# Design review: a minibinder for an Actinomadura sigma-70 family RNA polymerase sigma factor

Target sequence: MRQDFLDFVDAEYALVVRFVMYTGASLADARDAAQHMALQGWRKVLDGVWDQVTNPPAWARTVALNHHRAQHRNDPGFPLGTSIDPPEPGPDHAELTGQARDLVTLLRSLDADCRSVFAFDLDGFSSADIAAALNITRRKVLDLRAKARRQLKRHPCITDITGRERRTTSG

Starting binder: MDRENMTPEEFKELLEEIQERTDRLFYEGPRKVILDWSIRIAFKVFEGDDRSEEEVLEDALKLFNRVVS

The predicted pose of the binder on its target:
């Protein structure tokens, strides 16, 4: 139904933008990916097949992610410091980009496959849903989750806030 | 309803309104967005560790304060 799609986009658009940023994208790139997703969903409405989408939240994130990957396919380890964010339009935009940039940089430290799995994980998707969305096995999802956790735990941004783990034996 | 005849251009205009609202969420409340991210990241990073939920939340707040400082 057309109204079901419009309600979905109204509720989920900002979350898809956030999801794409979880994968290391700039806000500008995440907007492009979310817009691409919305237009693809509208095409399904026009073709009368929107009701065939069984998991719209996962579908939307997958479509947006695929668009973002296509724009950056020559950069699977999307390096820290790629200047994706041009000068911000104004001071408030600069503050958001700067503050969110530190978290985006942290997430960019992950391998590309880890980033995708971790982004879905941050949004609370089950391993089965992630596996279906990314067309990989549930075992691979679990392996990538564990790898992502190990990489993030060793990142300076994380180790600085936990300090040195000095006394973990026997509490 | 006549909405089945909405052109791609008409949908794109509606989408621009949704995107403008989305931009306001990110630009008018960046600290809330960053706090939410910090919490989500901390709970996933430390999932399964020998830490209480209170300890993980403290780590989330430290991450937030590091990022916004």
């Amino acid at each position: 139904m057309r109204q079901d799609f419009l309600d979905f986009v109204d509720a989920e658009y900002a979350l898809v933008v956030r999801f794409v940023m979880y994968t290391g994208a700039s806000l500008a790139d995440a907007r492009d990916a979310a817009q691409h997703m919305a237009l693809q969903g509208w095409r399904k409405v026009l073709d009368g097949v929107w009701d065939q989408v069984t998991n719209p939240p996962a579908w939307a994130r997958t479509v947006a992610l695929n668009h973002h990957r296509a724009q950056h396919r020559n950069d699977p380890g999307f390096p820290l410091g790629t200047s994706i964010d041009p000068p911000e339009p104004g001071p408030d935009h600069a503050e958001l980009t700067g503050q969110a940039r530190d978290l985006v940089t942290l997430l960019r430290s992950l391998d590309a496959d880890c980033r995708s799995v971790f982004a879905f994980d941050l949004d609370g998707f089950s391993s089965a849903d992630i596996a279906a969305a990314l067309n990989i096995t549930r075992r691979k999802v679990l392996d990538l989750r564990a790898k992502a956790r190990r990489q993030l735990k060793r990142h300076p941004c994380i180790t600085d806030i936990t300090g040195r783990e000095r006394r973990t034996t026997s509490g | 309803m006549d909405r089945e005849n909405m052109t791609p251009e008409e949908f794109k205009e509606l989408l621009e309104e949704i995107q403008e609202r989305t931009d306001r969420l990110f630009y008018e409340g960046p600290r809330k967005v960053i706090l939410d991210w910090s919490i989500r990241i901390a709970f996933k990073v430390f999932e399964g560790d020998d830490r209480s939920e209170e300890e993980v939340l403290e780590d989330a707040l430290k991450l937030f304060n590091r990022v916004v400082s």

Every structure and binding effect described here is a computational prediction, not a measurement.

## Step 1: Q19R + Y27I

In the binder's first helix, Gln19 hydrogen-bonds to target Tyr13, while Tyr27 lies against target Leu27, His93 and Leu96. It would seem that Q19R + Y27I leaves predicted affinity about where it was, so neither change is kept. Arg19 trades its hydrogen bond for one to target Gln35 but brings positive charge near target Arg31. Ile27 gives up nearly all the tyrosine's contacts, suggesting that they may be dispensable.

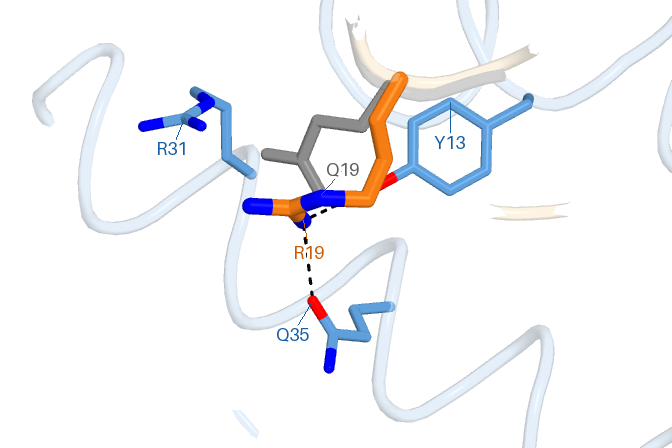
Q19R beside target Tyr13, Arg31 and Gln35, with the old side chain gray, the new one orange and target residues blue. The close-ups each come from a single predicted structure, whose polar contacts are dashed; the discussion ignores those that don't recur across predictions.

## Step 2: W37K + D59Y

Binder Trp37, in helix 2, nestles among target Arg18, Met21, Tyr22, Leu103 and Val104. Binder Asp59, in helix 3, grazes target Ile161 and Thr162. For this binder, the pair is predicted to hinder binding and is dropped. Lys37 reaches only target Tyr22 and Leu103, and a slim, charged chain probably fills this largely hydrophobic site poorly. Tyr59 gains packing and a hydrogen bond to target Glu165, evidently without compensating.

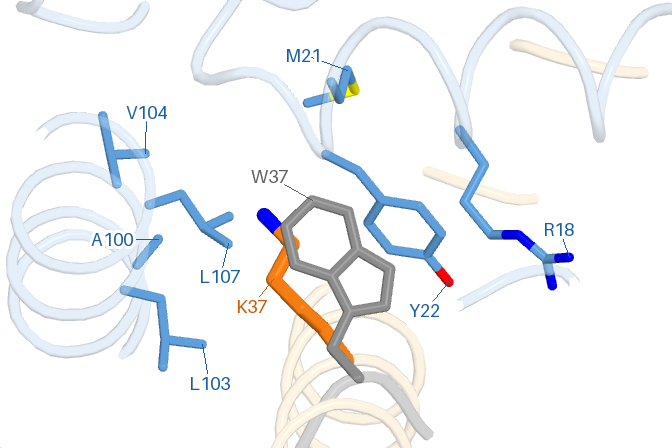
W37K among target Met21, Tyr22, Leu103 and their neighbors.

## Step 3: Y27R + R40K

Binder Tyr27 covers target Leu27, His93 and Leu96. Binder Arg40, in helix 2, hydrogen-bonds to the backbone of target Leu122 but sits near the like-charged target Arg18. With Y27R + R40K, the modelled complex seems more tightly bound, and both changes enter the working design. Arg27 has no lasting contact, and Lys40 loses the hydrogen bond while staying near Arg18. Binder Gln19 gains a hydrogen bond to target Gln35, but the contacts offer no clear explanation overall.

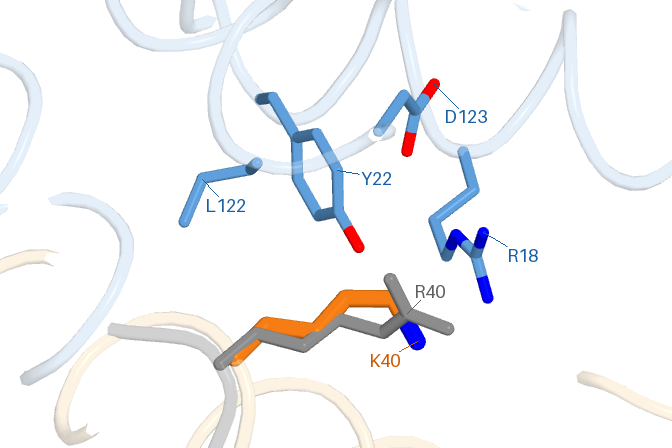
R40K near target Arg18, Tyr22, Leu122 and Asp123.

## Step 4: P30Y + V45A

In helix 2, binder Pro30 touches target Gln99. Binder Val45 rests against target Leu152 and Lys153, its backbone hydrogen-bonded to target Arg149. The predicted consequence of P30Y + V45A is weakened binding, and the working design stands. Ala45 retains only Leu152, so it may be too small to seat this end of the helix. Tyr30 adds contacts with target Glu95 and Leu96, though losing proline could also alter the helix.

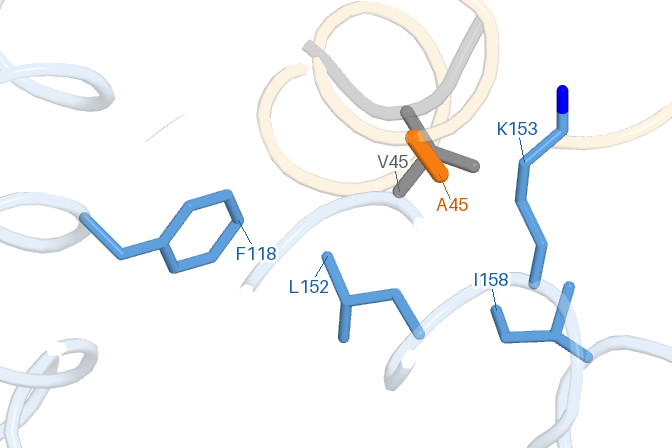
V45A beside target Phe118, Leu152, Lys153 and Ile158.

## Step 5: L14W + L25F

Both binder leucines sit in helix 1, Leu14 just brushing target Leu6 and Leu25 just brushing target Ala14. It would seem that L14W + L25F leaves predicted affinity higher, and both changes are carried forward. Trp14 spreads over target Leu6 and Val9, whereas Phe25 makes no persistent contact. Covering this hydrophobic patch with a broad ring is a plausible explanation, although neither change is tested alone.

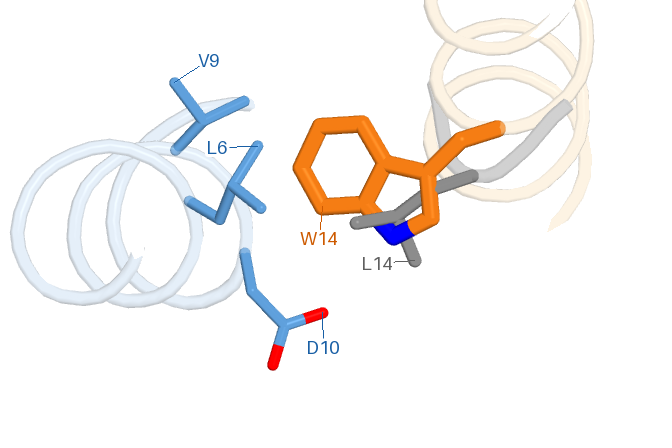
L14W beside target Leu6, Val9 and Asp10.

## Step 6: R3K + L63F

Binder Arg3, in the N-terminal loop, touches target Leu6, and binder Leu63, in helix 3, meets target Leu103. For this binder, R3K + L63F hinders predicted binding and is set aside. Lys3 keeps its contact, and Phe63 adds target Leu106 and Ile161. However, binder Gln19, Val33 and Arg66 each lose an interaction, so the ring may be accommodated at a cost elsewhere.

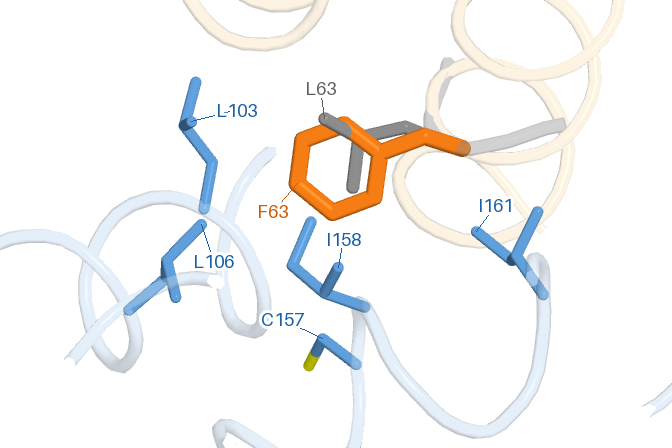
L63F among target Leu103, Leu106, Ile161 and nearby residues.

## Step 7: I18W + K44N

Binder Ile18, in helix 1, lies against target Asp10 and Tyr13. Binder Lys44, in helix 2, runs along target Phe118 and Leu122, forms a salt bridge with target Asp121 and bonds through its backbone to target Arg149. With these changes, the modelled complex seems far more loosely bound, and both are discarded. Asn44, short and neutral, loses the salt bridge and the backbone bond. Trp18 loses Tyr13, and nearby binder Arg21 lets go of Asp10. Disrupting both charge pairs probably contributes.

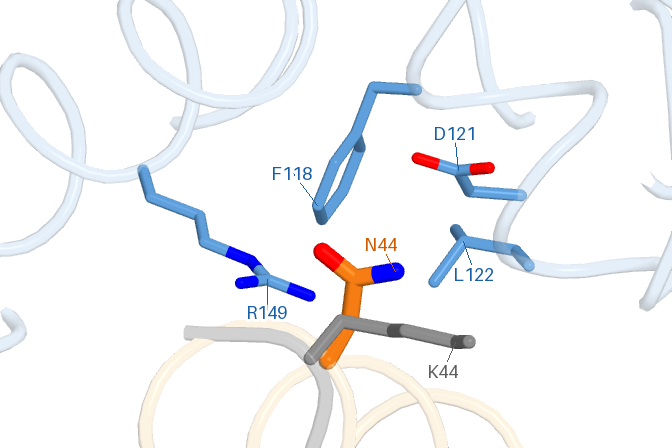
K44N beside target Phe118, Asp121, Leu122 and Arg149.

## Step 8: E4L + L63I

The backbone of binder Glu4, in the opening loop, hydrogen-bonds to target Arg2, while binder Leu63 contacts target Leu103. The computed consequence is weakened binding, so the pair is not adopted. Leu4 preserves the backbone bond, but Ile63 leaves Leu103 for target Ile158 and Ile161. Side-chain shape may matter at position 63 even when size and hydrophobicity are unchanged.

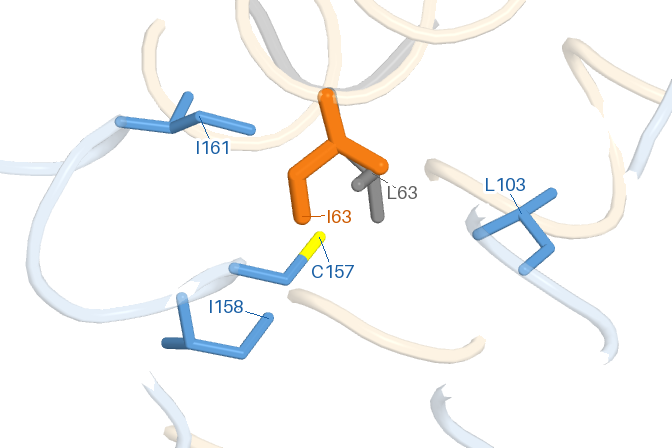
L63I near target Leu103, Cys157, Ile158 and Ile161.

## Step 9: R3T + F11L

Binder Arg3 touches target Leu6. Binder Phe11, in helix 1, occupies a pocket formed by target Phe5, Leu6, Ala38, Leu39 and Trp42. It would seem that R3T + F11L leaves predicted affinity lower, and the working design is retained. Thr3 only skims the target, and Leu11 holds on to Trp42 alone. The pocket probably needs the breadth of an aromatic ring.

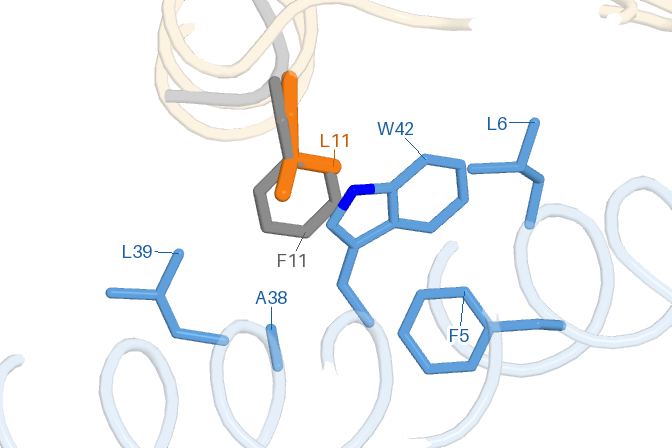
F11L among target Phe5, Leu6, Ala38, Leu39 and Trp42.

## Step 10: D36E + W37F

In helix 2, binder Asp36 forms a salt bridge with target Arg18, and binder Trp37 now spans target Met21, Tyr22, Ala100, Leu103 and Leu107. For this binder, D36E + W37F is expected to hinder binding and is not kept. Glu36 maintains the salt bridge. Phe37 touches Arg18, Met21 and Tyr22 but loses the Leu103 side of the site, suggesting that bridging both sides takes tryptophan's larger ring system.

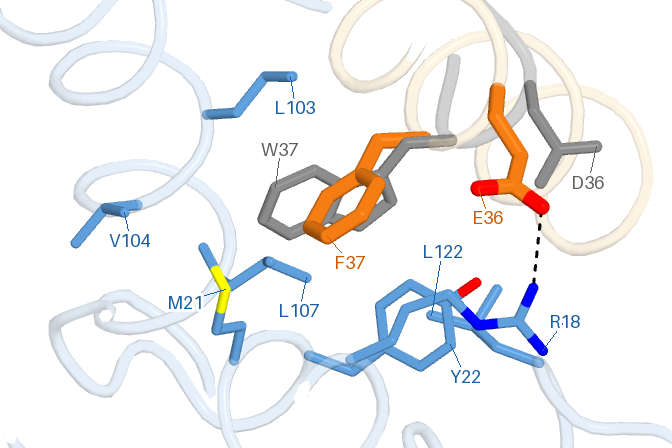
W37F and D36E near target Arg18, Met21, Tyr22 and Leu103.

## Step 11: K40V + V45Q

Binder Lys40 sits near target Arg18, and binder Val45 engages target Arg149, Leu152 and Lys153. With K40V + V45Q, the predicted complex seems much more loosely bound, and neither change is retained. The binder shifts position, neither new residue holds a contact, and binder Phe26 and Val33 leave target Leu96. A longer, polar glutamine probably suits the compact valine site poorly, though valine's low helix propensity at position 40 may contribute.

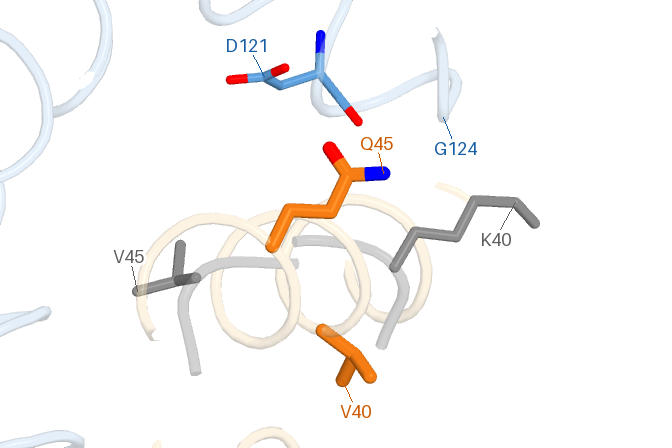
V45Q and K40V with target Asp121 and Gly124, the old binder superimposed on the new pose.

## Step 12: D59E + R66H

In helix 3, binder Asp59 lightly touches target Ile161 and Thr162, while binder Arg66 lies along target Cys157 and forms a salt bridge with target Asp160. The predicted consequence is weakened binding, and the pair is dropped. Glu59 remains peripheral, and His66 contacts only Ile161. Shorter and mostly uncharged, histidine loses the salt bridge, which is the likeliest cause.

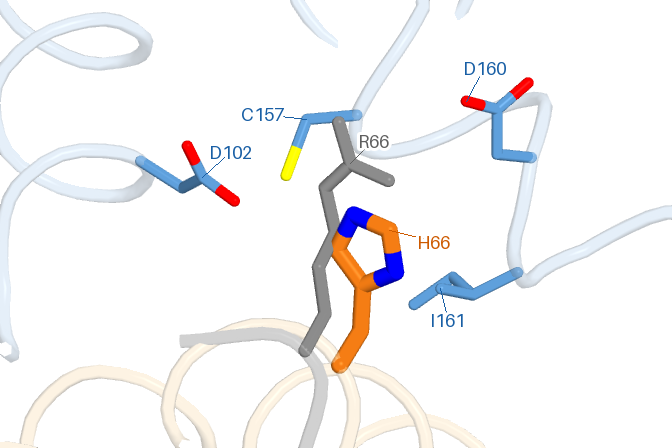
R66H near target Asp102, Cys157, Asp160 and Ile161.

## Step 13: Q19S + K62Y

Binder Gln19 hydrogen-bonds to target Tyr13 and Gln35, and binder Lys62, in helix 3, leans on target Ile161. It would seem that Q19S + K62Y leaves computed affinity lower, so the working design stays. Ser19 still touches Tyr13 but makes neither hydrogen bond, presumably lacking the reach. Tyr62 adds contact with target Asp160 and a hydrogen bond to target Arg164, apparently without making up the loss.

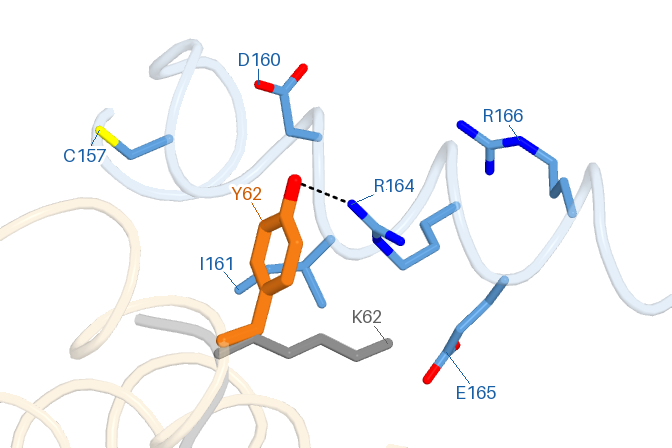
K62Y beside target Asp160, Ile161, Arg164 and their neighbors.

## Step 14: I18A + D59S

Binder Ile18 fits against target Asp10 and Tyr13, while binder Asp59 sits at the fringe by target Ile161 and Thr162. For this binder, the pair hinders predicted binding and is left behind. Ala18 scarcely reaches Tyr13, and binder Arg21 loses its hydrogen bond to the Asp10 backbone. Since Ser59 stays marginal, lost packing at position 18 seems the likelier reason.

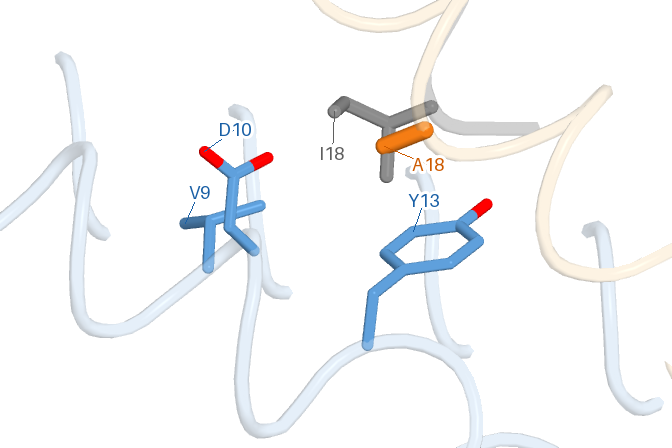
I18A beside target Val9, Asp10 and Tyr13.

## Step 15: R21E + D36L

Binder Arg21, in helix 1, holds target Asp10 through a salt bridge and a hydrogen bond to its backbone. Binder Asp36 pairs with target Arg18. With R21E + D36L, the modelled complex seems far more loosely bound, and both changes are rejected. Glu21 places negative charge beside Asp10, and Leu36 has no stable partner. Losing both salt bridges while adding repulsion probably accounts for the decline.

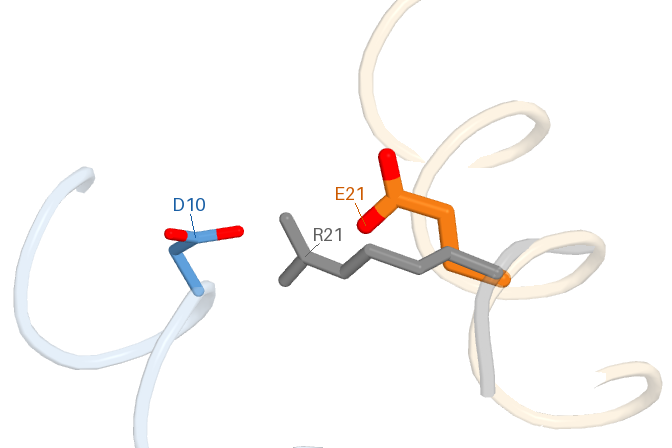
R21E beside target Asp10.

## Step 16: F11M + L63I

Binder Phe11 fills the pocket beside target Trp42, and binder Leu63 meets target Leu103. The predicted consequence of F11M + L63I is greatly weakened binding, so neither is kept. Met11, like the earlier leucine, touches only Trp42, and Ile63 again leaves Leu103, touching just target Ile158. This supports the inference that hydrophobicity without the matching shape is insufficient at these sites.

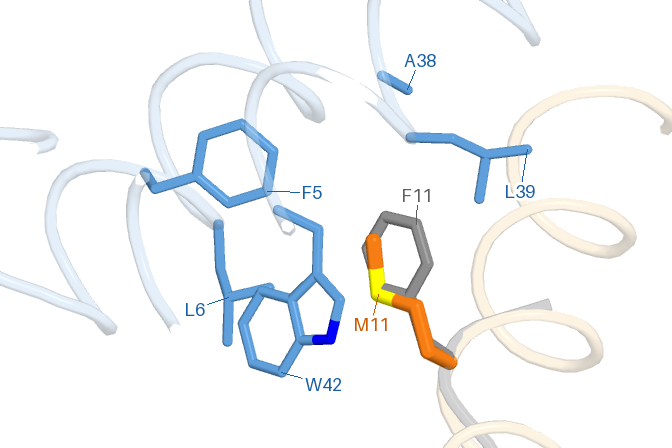
F11M among target Phe5, Leu6, Ala38, Leu39 and Trp42.

## Step 17: E16R + K40R

Binder Glu16, in helix 1, has no regular target partner, and binder Lys40 lies near target Arg18. It would seem that E16R + K40R leaves predicted affinity essentially unchanged, and the working design stands. Arg16 also stays free, while Arg40 restores the hydrogen bond to the backbone of target Leu122. Position 40 appears to accept either basic residue, hinting that step 3 owes more to Y27R, though that change is never isolated.

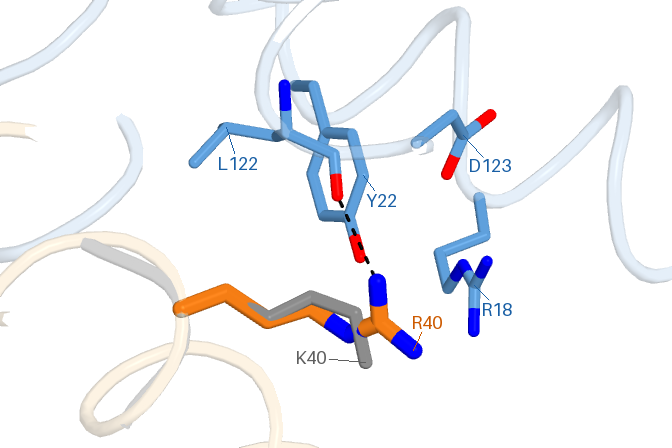
K40R near target Arg18, Tyr22, Leu122 and Asp123.

## Step 18: T22M + L63R

Binder Thr22, in helix 1, tucks against target Tyr13 and Ala14, while binder Leu63 rests on target Leu103. For this binder, T22M + L63R is predicted to hinder binding severely and is discarded. Arg63 abandons Leu103 for target Asp160 and Ile161, as might be expected of a charge at a hydrophobic site. Met22 swaps Tyr13 for target Val17 and Arg31, and its bulk may explain why binder Asp23 and Phe26 lose packing there.

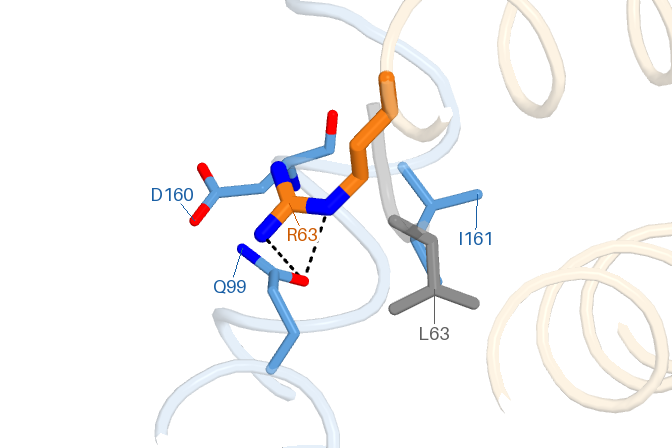
L63R with target Gln99, Asp160 and Ile161, the old binder superimposed on the new pose.

## Step 19: I18M + R21E

Binder Ile18 contacts target Asp10 and Tyr13, and binder Arg21 forms its salt bridge with Asp10. With I18M + R21E, the computed complex seems much more loosely bound, and the pair is not adopted. Met18 preserves the isoleucine's contacts, whereas Glu21 no longer engages the target. Together with step 15, this points to the lost arginine as the probable cause.

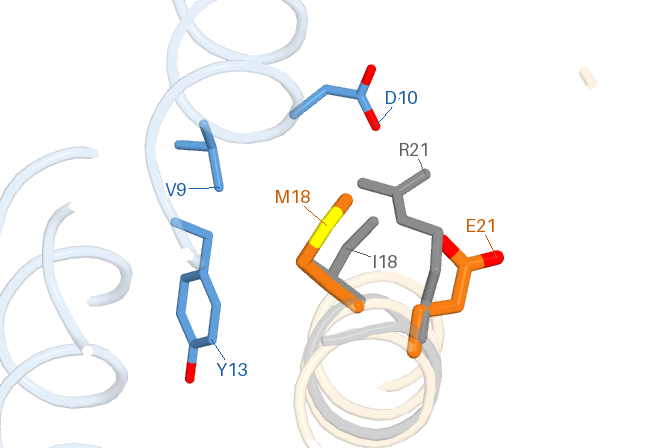
I18M and R21E near target Val9, Asp10 and Tyr13.

## What this target wants from a binder

The best design is the working design from step 5, carrying L14W + L25F + Y27R + R40K. It is predicted to bind far better than the starting binder, with a confidently modelled interface.

Its sequence: MDRENMTPEEFKEWLEEIQERTDRFFREGPRKVILDWSIKIAFKVFEGDDRSEEEVLEDALKLFNRVVS

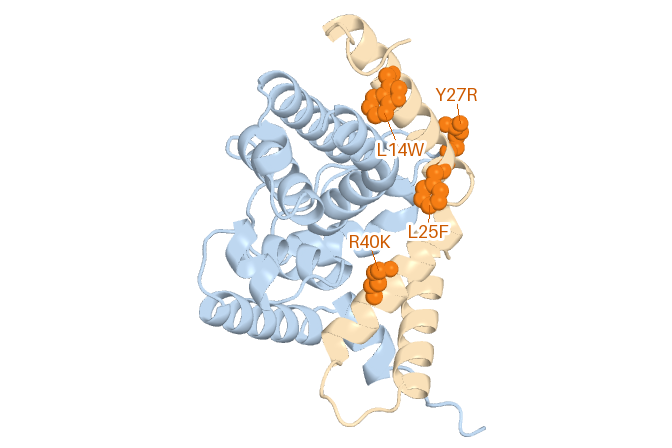
The whole final complex, with the target pale blue, the binder pale orange and side chains that differ from the start as orange spheres.

Because every change comes paired, preferences at single positions remain inferences. The predictions favor large aromatics at the main hydrophobic sites: binder Phe11 in the pocket by target Trp42, Trp14 over target Leu6 and Val9, and Trp37 between target Tyr22 and Leu103. They favor medium aliphatic side chains at binder Ile18, Val45 and Leu63, and a compact residue such as threonine at position 22.

Around this packing, the predictions favor complementary charges: binder Arg21 with target Asp10, binder Asp36 with target Arg18, binder Lys44 with target Asp121, and binder Arg66 with target Asp160. Binder Gln19 supplies a polar side chain long enough to hydrogen-bond with target Tyr13 and Gln35. Binder positions 16 and 27 appear tolerant, and position 40 seems to take lysine or arginine.

The predictions argue against shrinking the aromatic anchors, putting charged or polar side chains into hydrophobic sites, reversing the charge at position 21, and trading established interactions for extra contacts at the edge of the interface.